# Side-chain substitutions in a nanobody against ribosomal silencing factor RsfS

The binder covers a largely hydrophobic surface of gammaproteobacterial RsfS, made up of a loop, the face of several strands and a helical stretch near the C-terminus. All structures and outcomes described here are computed, and none has been verified by experiment.

Target sequence: MMINEVKDKLMEALDEVKAINPVAFDVEGLVSYADWVVIASATSNPHLKAMVRKSEEAMLKAGIKPIGIEGNNGSSEWILIDFGDIVLHLFTEEKRDFYNLEKLFVRAD

Starting nanobody: EVQLVESGGGLVQTGDSLRLSCAASGSTSGIDIMAWFRQAPGKQRELVARVLGGGNTDYADFAKVRFTISRDTAKQTVYLQMSSLRPEDTAVYYCAVLVGRWLYWGQGTQVTVSS

This is the structural model for those sequences.
Amino acid sequence: MMINEVKDKLMEALDEVKAINPVAFDVEGLVSYADWVVIASATSNPHLKAMVRKSEEAMLKAGIKPIGIEGNNGSSEWILIDFGDIVLHLFTEEKRDFYNLEKLFVRAD
Amino acid sequence: EVQLVESGGGLVQTGDSLRLSCAASGSTSGIDIMAWFRQAPGKQRELVARVLGGGNTDYADFAKVRFTISRDTAKQTVYLQMSSLRPEDTAVYYCAVLVGRWLYWGQGTQVTVSS
């Protein structure tokens, strides 16, 4: 399965678990570590954890195990899942707005 | 944990130059994008310039001619050389650094350009 198709399967999984505003950024050539960065919000910590499990399940069906799953300083309000060529950031809505990670990935035309 | 220390801001006159610095310290393994943003009163924070993960640089249109971003990998520091400063460049300038896939922001440094 090509990486774009895997990214699309991850996006479908996030939609199925009712993730808030999932967005995929093509970061090839912007960062040195991935092709895609996917960002989505959760309404609560239990919802965020459900999103983690759903994302892992979808990626395993595509043959991809996570390299790592980490909370920002151990918190459950910003979770990073490293799938290698795809990196997933899951936030509570407040933390997504606070950190504003997305502004780093805007491409210049 | 990563700490960012910005310096080099101040009050200058139209036409002057300033060099901003942002030094990253702590657990800095895996530095990728290093960037400068600015926020003028009543405006949204906007990208000024960034050094991409591969080392290439990228600029907002207003910065392409007058500003130069560079990094010193050994010192884990990013610089913004600002030339031909104008009153509209007055803003708080913020450093943003992506380390180990995590984003960190500096506290900001004030640049004020008088006419």
């Amino acid at each position: 399965m090509m990486i774009n198709e895997v990214k699309d399967k991850l996006m479908e999984a996030l939609d199925e678990v009712k993730a808030i505003n999932p967005v995929a950024f093509d970061v090839e050539g912007l960062v040195s570590y991935a092709d895609w960065v996917v960002i989505a919000s959760a309404t609560s910590n239990p919802h965020l954890k459900a999103m983690v499990r759903k994302s892992e399940e979808a990626m395993l069906k595509a043959g991809i195990k996570p390299i790592g799953i980490e909370g920002n300083n151990g918190s459950s309000e910003w979770i990073l899942i490293d799938f290698g060529d795809i990196v997933l950031h899951l936030f509570t809505e407040e933390k997504r707005d606070f950190y504003n990670l997305e502004k780093l990935f805007v491409r210049a035309d | 944990e990563v700490q960012l220390v910005e310096s080099g801001g101040g009050l200058v006159q139209t036409g002057d130059s300033l060099r901003l610095s942002c030094a990253a310290s702590g657990s800095t393994s895996g530095i990728d994008i290093m960037a400068w943003f600015r926020q003028a009163p009543g405006k949204q924070r906007e990208l000024v310039a960034r050094v991409l993960g591969g080392g290439n640089t990228d600029y907002a249109d207003f910065a392409k001619v007058r500003f130069t971003i560079s990094r010193d990998t050994a010192k884990q520091t990013v610089y913004l050389q600002m030339s031909s400063l104008r009153p509209e460049d007055t803003a708080v300038y913020y450093c943003a650094v992506l380390v180990g896939r995590w984003l960190y922001w500096g506290q900001g440094t004030q640049v004020t350009v008088s006419s």

Residues are numbered sequentially along each chain, not by an antibody scheme. Each variant is built on, and compared with, the parent, meaning the best design so far.

1. R101I is strongly disfavored by the calculation. In CDR3, Arg101 lies against target Tyr33 and Leu80 and forms a salt bridge with Asp82. Isoleucine touches all three and Val87, without the charge pairing, while the binder's Trp102 loses target Gly71 and Trp78. Branching close to the backbone may displace the loop.

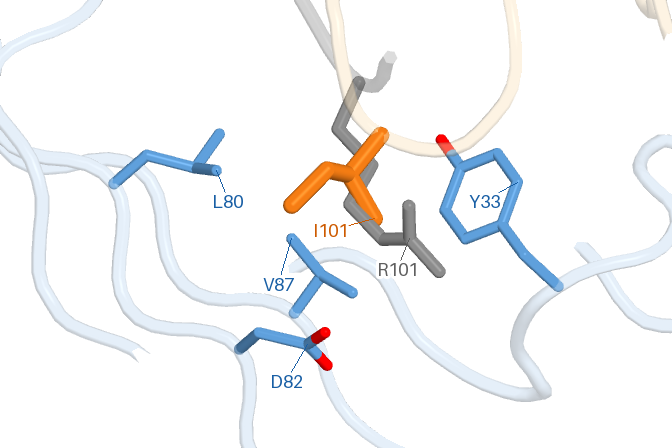
R101I beside target Tyr33, Leu80, Asp82 and Val87, with the old side chain gray, the new one orange and target residues blue. Dashes in these pictures mark polar contacts in a single prediction; the text counts only contacts that most of the models share.

2. R50K+L52Y is inferior by the score. Like the arginine it replaces in CDR2, Lys50 hydrogen-bonds to the target backbone at Leu104 and Val106, and it adds Lys103. Tyr52 only grazes target Leu30, on which leucine rested. The looser packing is a plausible cause, but the two substitutions cannot be separated.

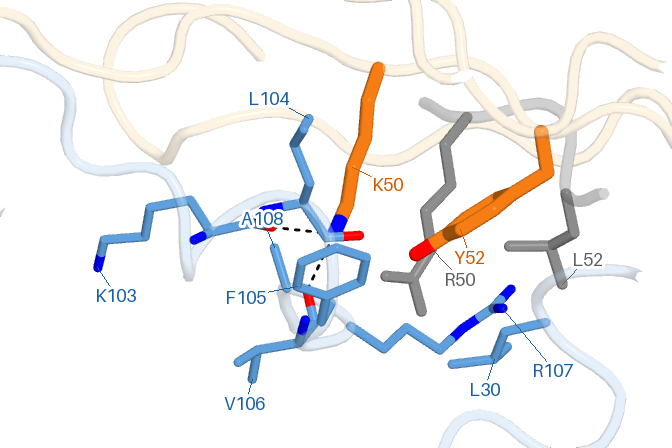
R50K+L52Y with target Leu30 and Lys103 through Ala108.

3. R50E+W102F is predicted to weaken binding greatly, and the model can no longer place the nanobody with confidence. Glutamate cannot donate the hydrogen bonds that Arg50 makes to the target backbone. Phenylalanine offers a smaller ring than Trp102, which spans target Glu70, Gly71, Asn72, Trp78 and Leu80. Either change could be responsible.

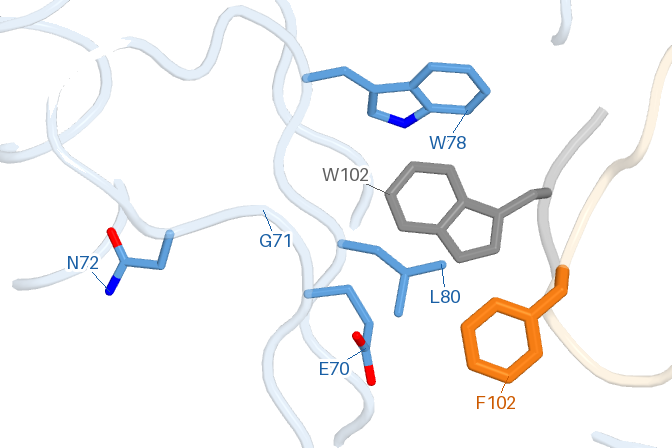
W102F with target Glu70, Gly71, Asn72, Trp78 and Leu80.

4. With R101M, predicted binding is improved, and this variant becomes the parent. Methionine gives up the salt bridge but packs against target Tyr33, Leu80, Asp82 and Val87, so the charge is dispensable. Isoleucine reached the same residues, which suggests that shape matters: a flexible, unbranched chain may fill the site without disturbing the binder's Trp102.

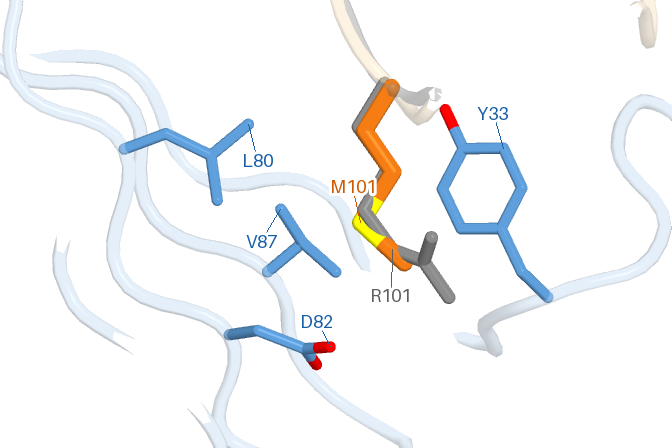
R101M with target Tyr33, Leu80, Asp82 and Val87.

5. With G100A+M101L, the modelled interface deteriorates sharply. Leu101 keeps methionine's target partners, Ala100 loses glycine's faint contact with target Leu80, and the binder's Trp102 gains a hydrogen bond to target Glu70. These contacts do not explain so large a decline. Either the branched leucine or the loss of glycine's backbone freedom might strain CDR3.

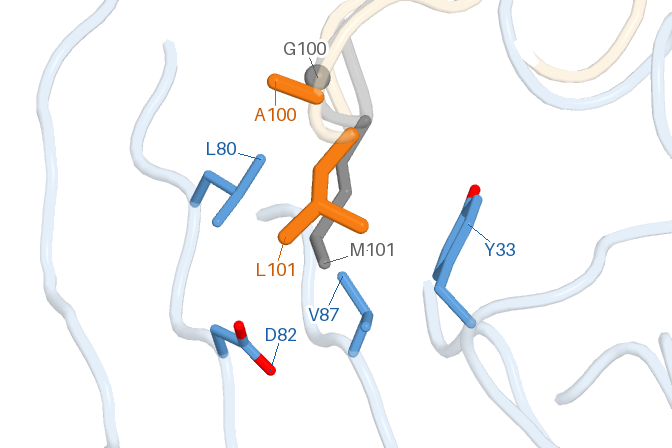
G100A+M101L with target Tyr33, Leu80, Asp82 and Val87.

6. R50L is far inferior by the score, leaving no reliable binding arrangement. Leucine is shorter than arginine and has no side-chain donor for the target backbone at Leu104 and Val106. Because this substitution is made alone, it points to those hydrogen bonds as an anchor for the complex.

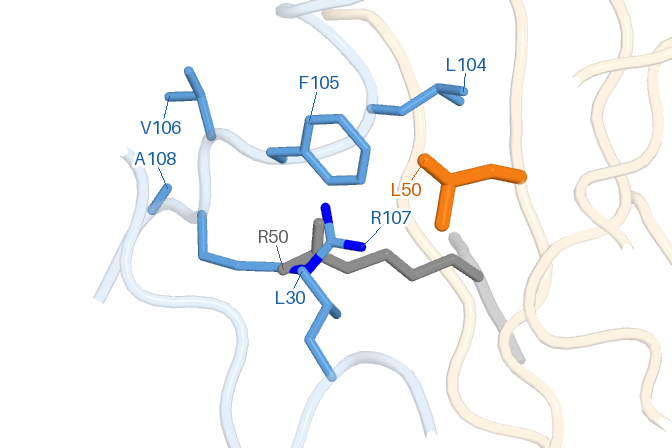
R50L with target Leu30 and Leu104 through Ala108.

7. For D32G+L103F, predicted binding is greatly reduced. In CDR1, Asp32 packs against target Val31 and Tyr33 and hydrogen-bonds to Ser32, including its backbone. Glycine retains none of this, and the binder's Gly53 also loses its backbone hydrogen bond to target Leu30. Phe103 extends leucine's contact with target Leu101 to Leu104 and Phe105. Release of the target loop may outweigh that gain, although the larger ring could itself be at fault.

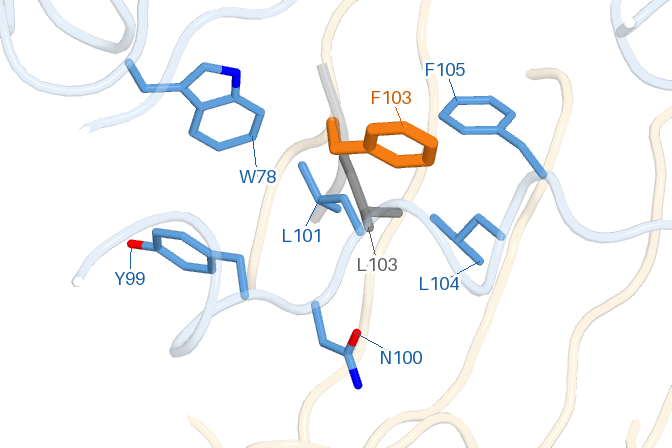
L103F with target Trp78, Tyr99, Asn100, Leu101, Leu104 and Phe105.

8. W102R is heavily disfavored by the calculation. Arginine forms a salt bridge with target Glu70 and still touches Trp78 and Leu80, but leaves Gly71 and Asn72. An ion pair at the surface competes with water, and it probably cannot repay the loss of tryptophan's broad, flat ring.

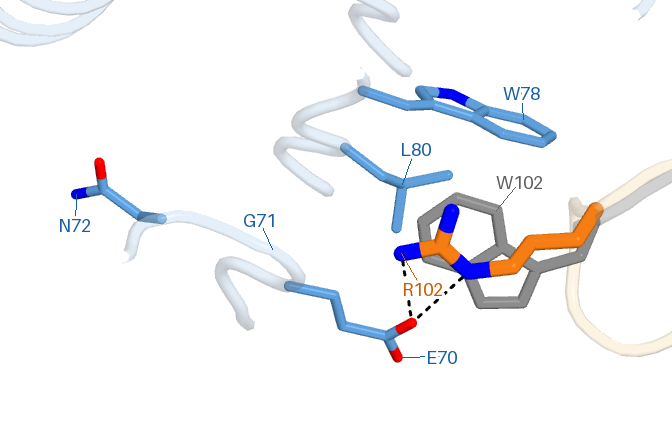
W102R with target Glu70, Gly71, Asn72, Trp78 and Leu80.

9. I33G+G53E is predicted to weaken binding substantially. Gly33 abandons isoleucine's packing against target Leu30, Val31 and Leu104. Glu53 hydrogen-bonds to target Ser32, but glycine's backbone bond to Leu30 disappears, as does the bond from the binder's Asp32 to the Ser32 backbone. Both substitutions disturb the hold on the same target loop, and their shares of the loss are unknown.

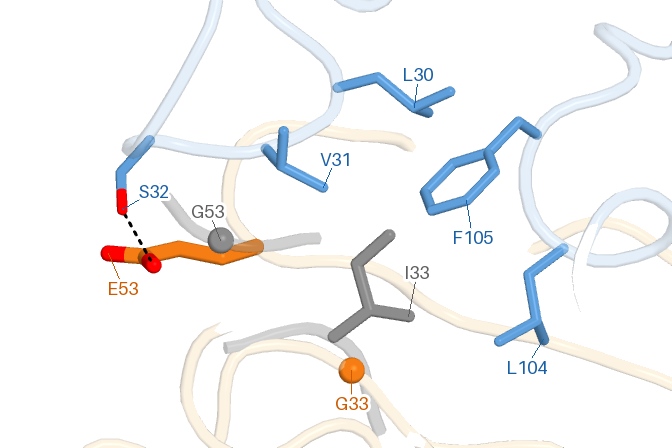
I33G+G53E with target Leu30, Val31, Ser32, Leu104 and Phe105.

10. With G53D, the modelled interface deteriorates. Aspartate makes no persistent contact, the backbone hydrogen bond to target Leu30 is gone, and the binder's Ile33 also parts from Leu30. Glycine, having no side chain, probably lets the two backbones approach closely enough to pair.

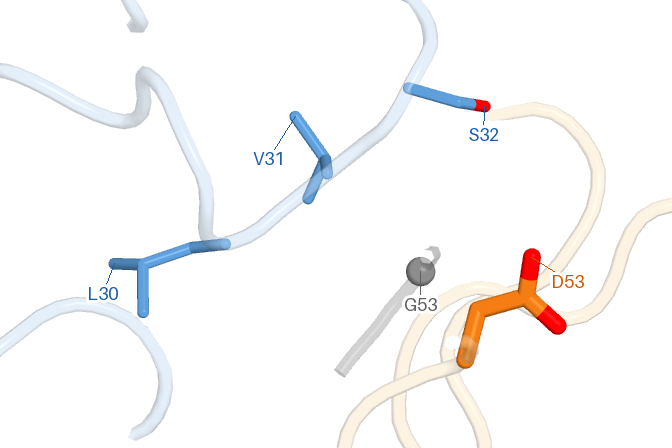
G53D with target Leu30, Val31 and Ser32.

11. For R50I, predicted binding is severely reduced, and the position of the nanobody becomes uncertain. Like leucine, isoleucine cannot replace arginine's hydrogen bonds to the target backbone at Leu104 and Val106. Of the replacements so far, only lysine, also a long, positively charged donor, has preserved a defined complex.

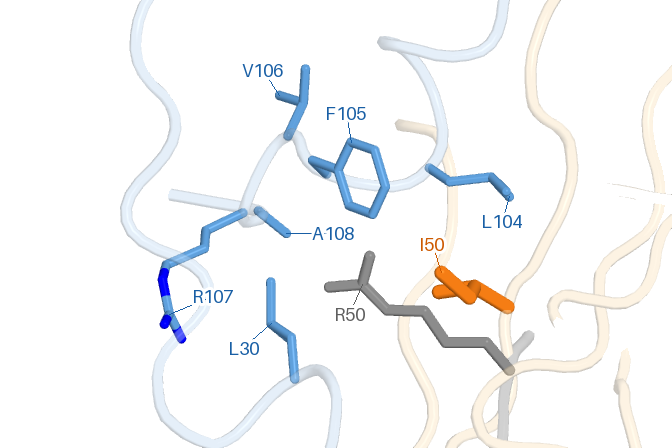
R50I with target Leu30 and Leu104 through Ala108.

12. L52F is inferior by the score. Phenylalanine still packs against target Leu30, but the binder's Ile33 loses target Leu30 and Val31, and Gly53 loses its backbone hydrogen bond. The ring seems to hold the target loop away from these neighbors, consistent with the poor packing of tyrosine in variant 2.

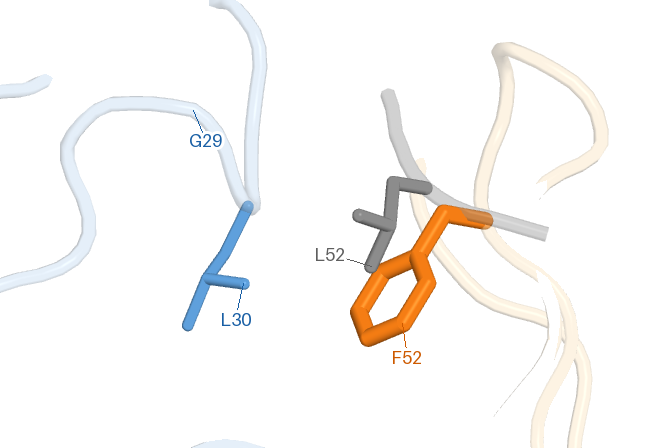
L52F with target Gly29 and Leu30.

13. M101T is strongly disfavored by the calculation, which yields no dependable model of the complex. Threonine is short, polar and branched at its first carbon. It is probably unable to cover target Tyr33, Leu80, Asp82 and Val87 as methionine does.

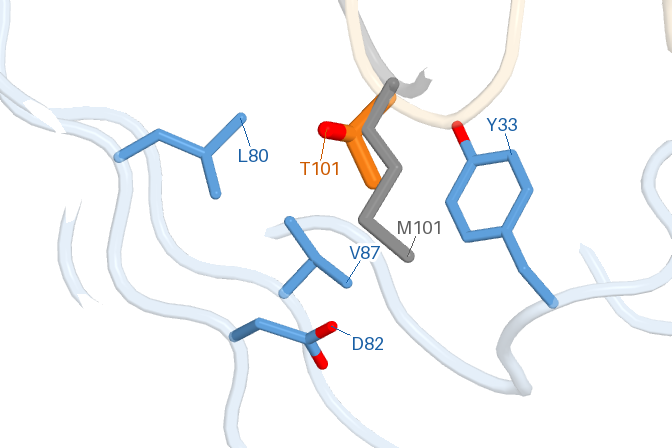
M101T with target Tyr33, Leu80, Asp82 and Val87.

14. I33L+Y59R is predicted to strengthen binding, and it becomes the parent, carrying Met101 with it. Leu33 keeps only target Val31 from isoleucine's partners, losing Leu30 and Leu104. In CDR2, Arg59 merely brushes target Ala108, as tyrosine did. The contacts do not account for the gain, and neither substitution can be credited individually.

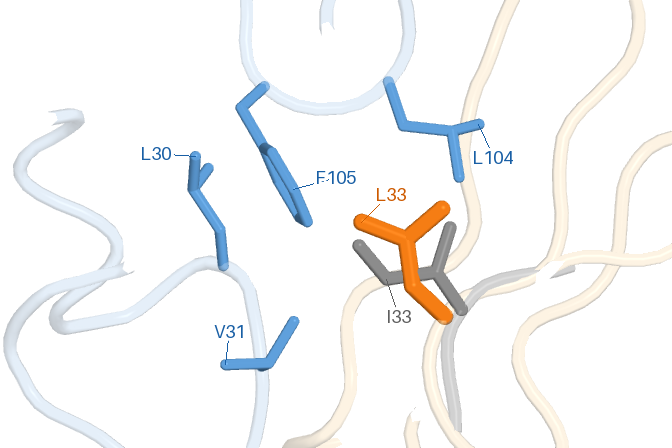
I33L with target Leu30, Val31, Leu104 and Phe105.

15. With L103Q, the modelled interface deteriorates markedly. Glutamine keeps leucine's contacts with target Leu101 and Leu104 and adds a hydrogen bond to the backbone of Tyr99. The likely cost lies in burying a polar amide against nonpolar side chains, which the new bond does not offset.

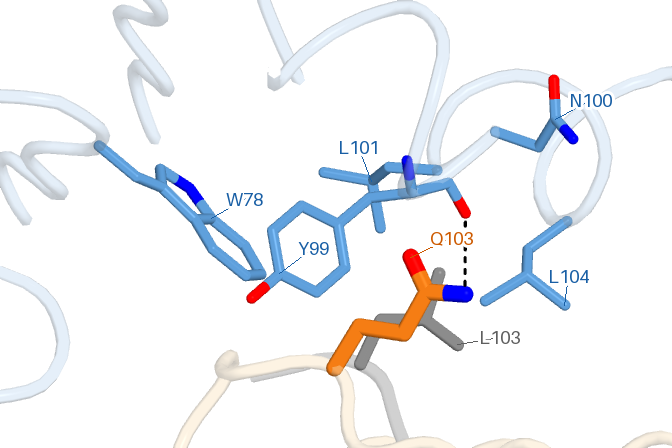
L103Q with target Trp78, Tyr99, Asn100, Leu101 and Leu104.

16. L33F is much inferior by the score. Phenylalanine touches target Leu104 but loses leucine's contact with Val31. The rigid ring may be too bulky to settle against the target loop in the way an aliphatic side chain can.

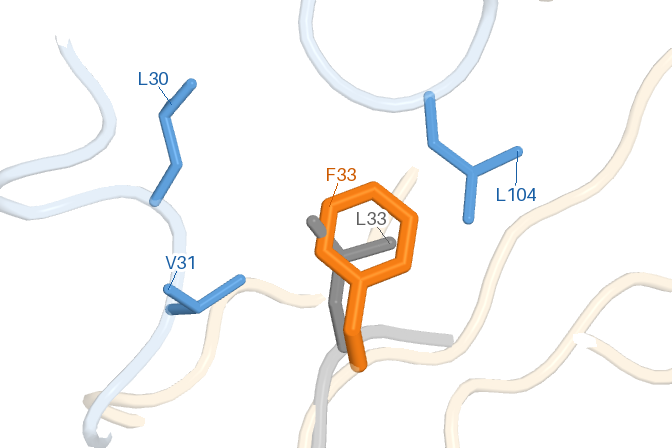
L33F with target Leu30, Val31 and Leu104.

The best design overall is variant 14, which carries I33L+Y59R+R101M. It is superior to the starting nanobody by the score, and its interface is modelled with confidence.

Final nanobody: EVQLVESGGGLVQTGDSLRLSCAASGSTSGIDLMAWFRQAPGKQRELVARVLGGGNTDRADFAKVRFTISRDTAKQTVYLQMSSLRPEDTAVYYCAVLVGMWLYWGQGTQVTVSS

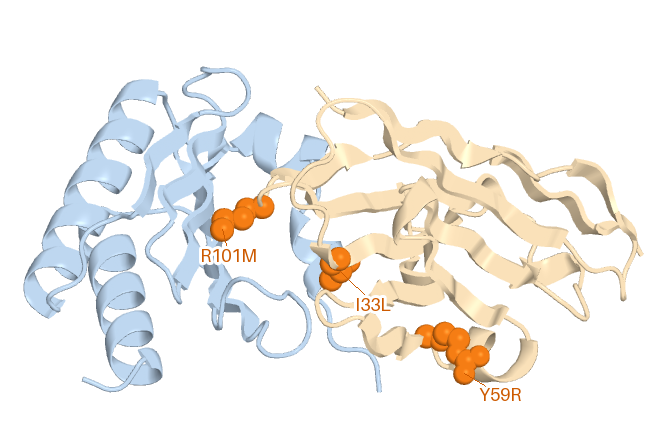
The whole final complex, with the target pale blue, the binder pale orange and the side chains of I33L+Y59R+R101M as orange spheres.

The predictions favor a binder that combines close nonpolar packing with hydrogen bonds to the target backbone. Along the target's Leu30 to Tyr33 loop, they favor the binder's Asp32 as a hydrogen-bond partner, a medium-sized aliphatic residue at 33, leucine at 52 and glycine at 53. Near the target's C-terminus, they favor Arg50 as a long donor to the backbone of Leu104 and Val106, and nonpolar Leu103 against target Leu101 and Leu104. On the target's strands, they favor flexible, unbranched Met101 over Leu80 and Val87, with the broad ring of Trp102 reaching Trp78. The binder's Phe37, Leu98 and Trp105 also contact the target but were not varied, and Arg59 is supported only in combination with Leu33.

The substitutions to avoid in the binder, according to these predictions, are aliphatic residues at 50, aromatic rings at 33 and 52, acidic side chains at 53, branched ones at 101, arginine at 102 and glutamine at 103. On this surface, a new salt bridge or hydrogen bond is not expected to make up for a poorer nonpolar fit.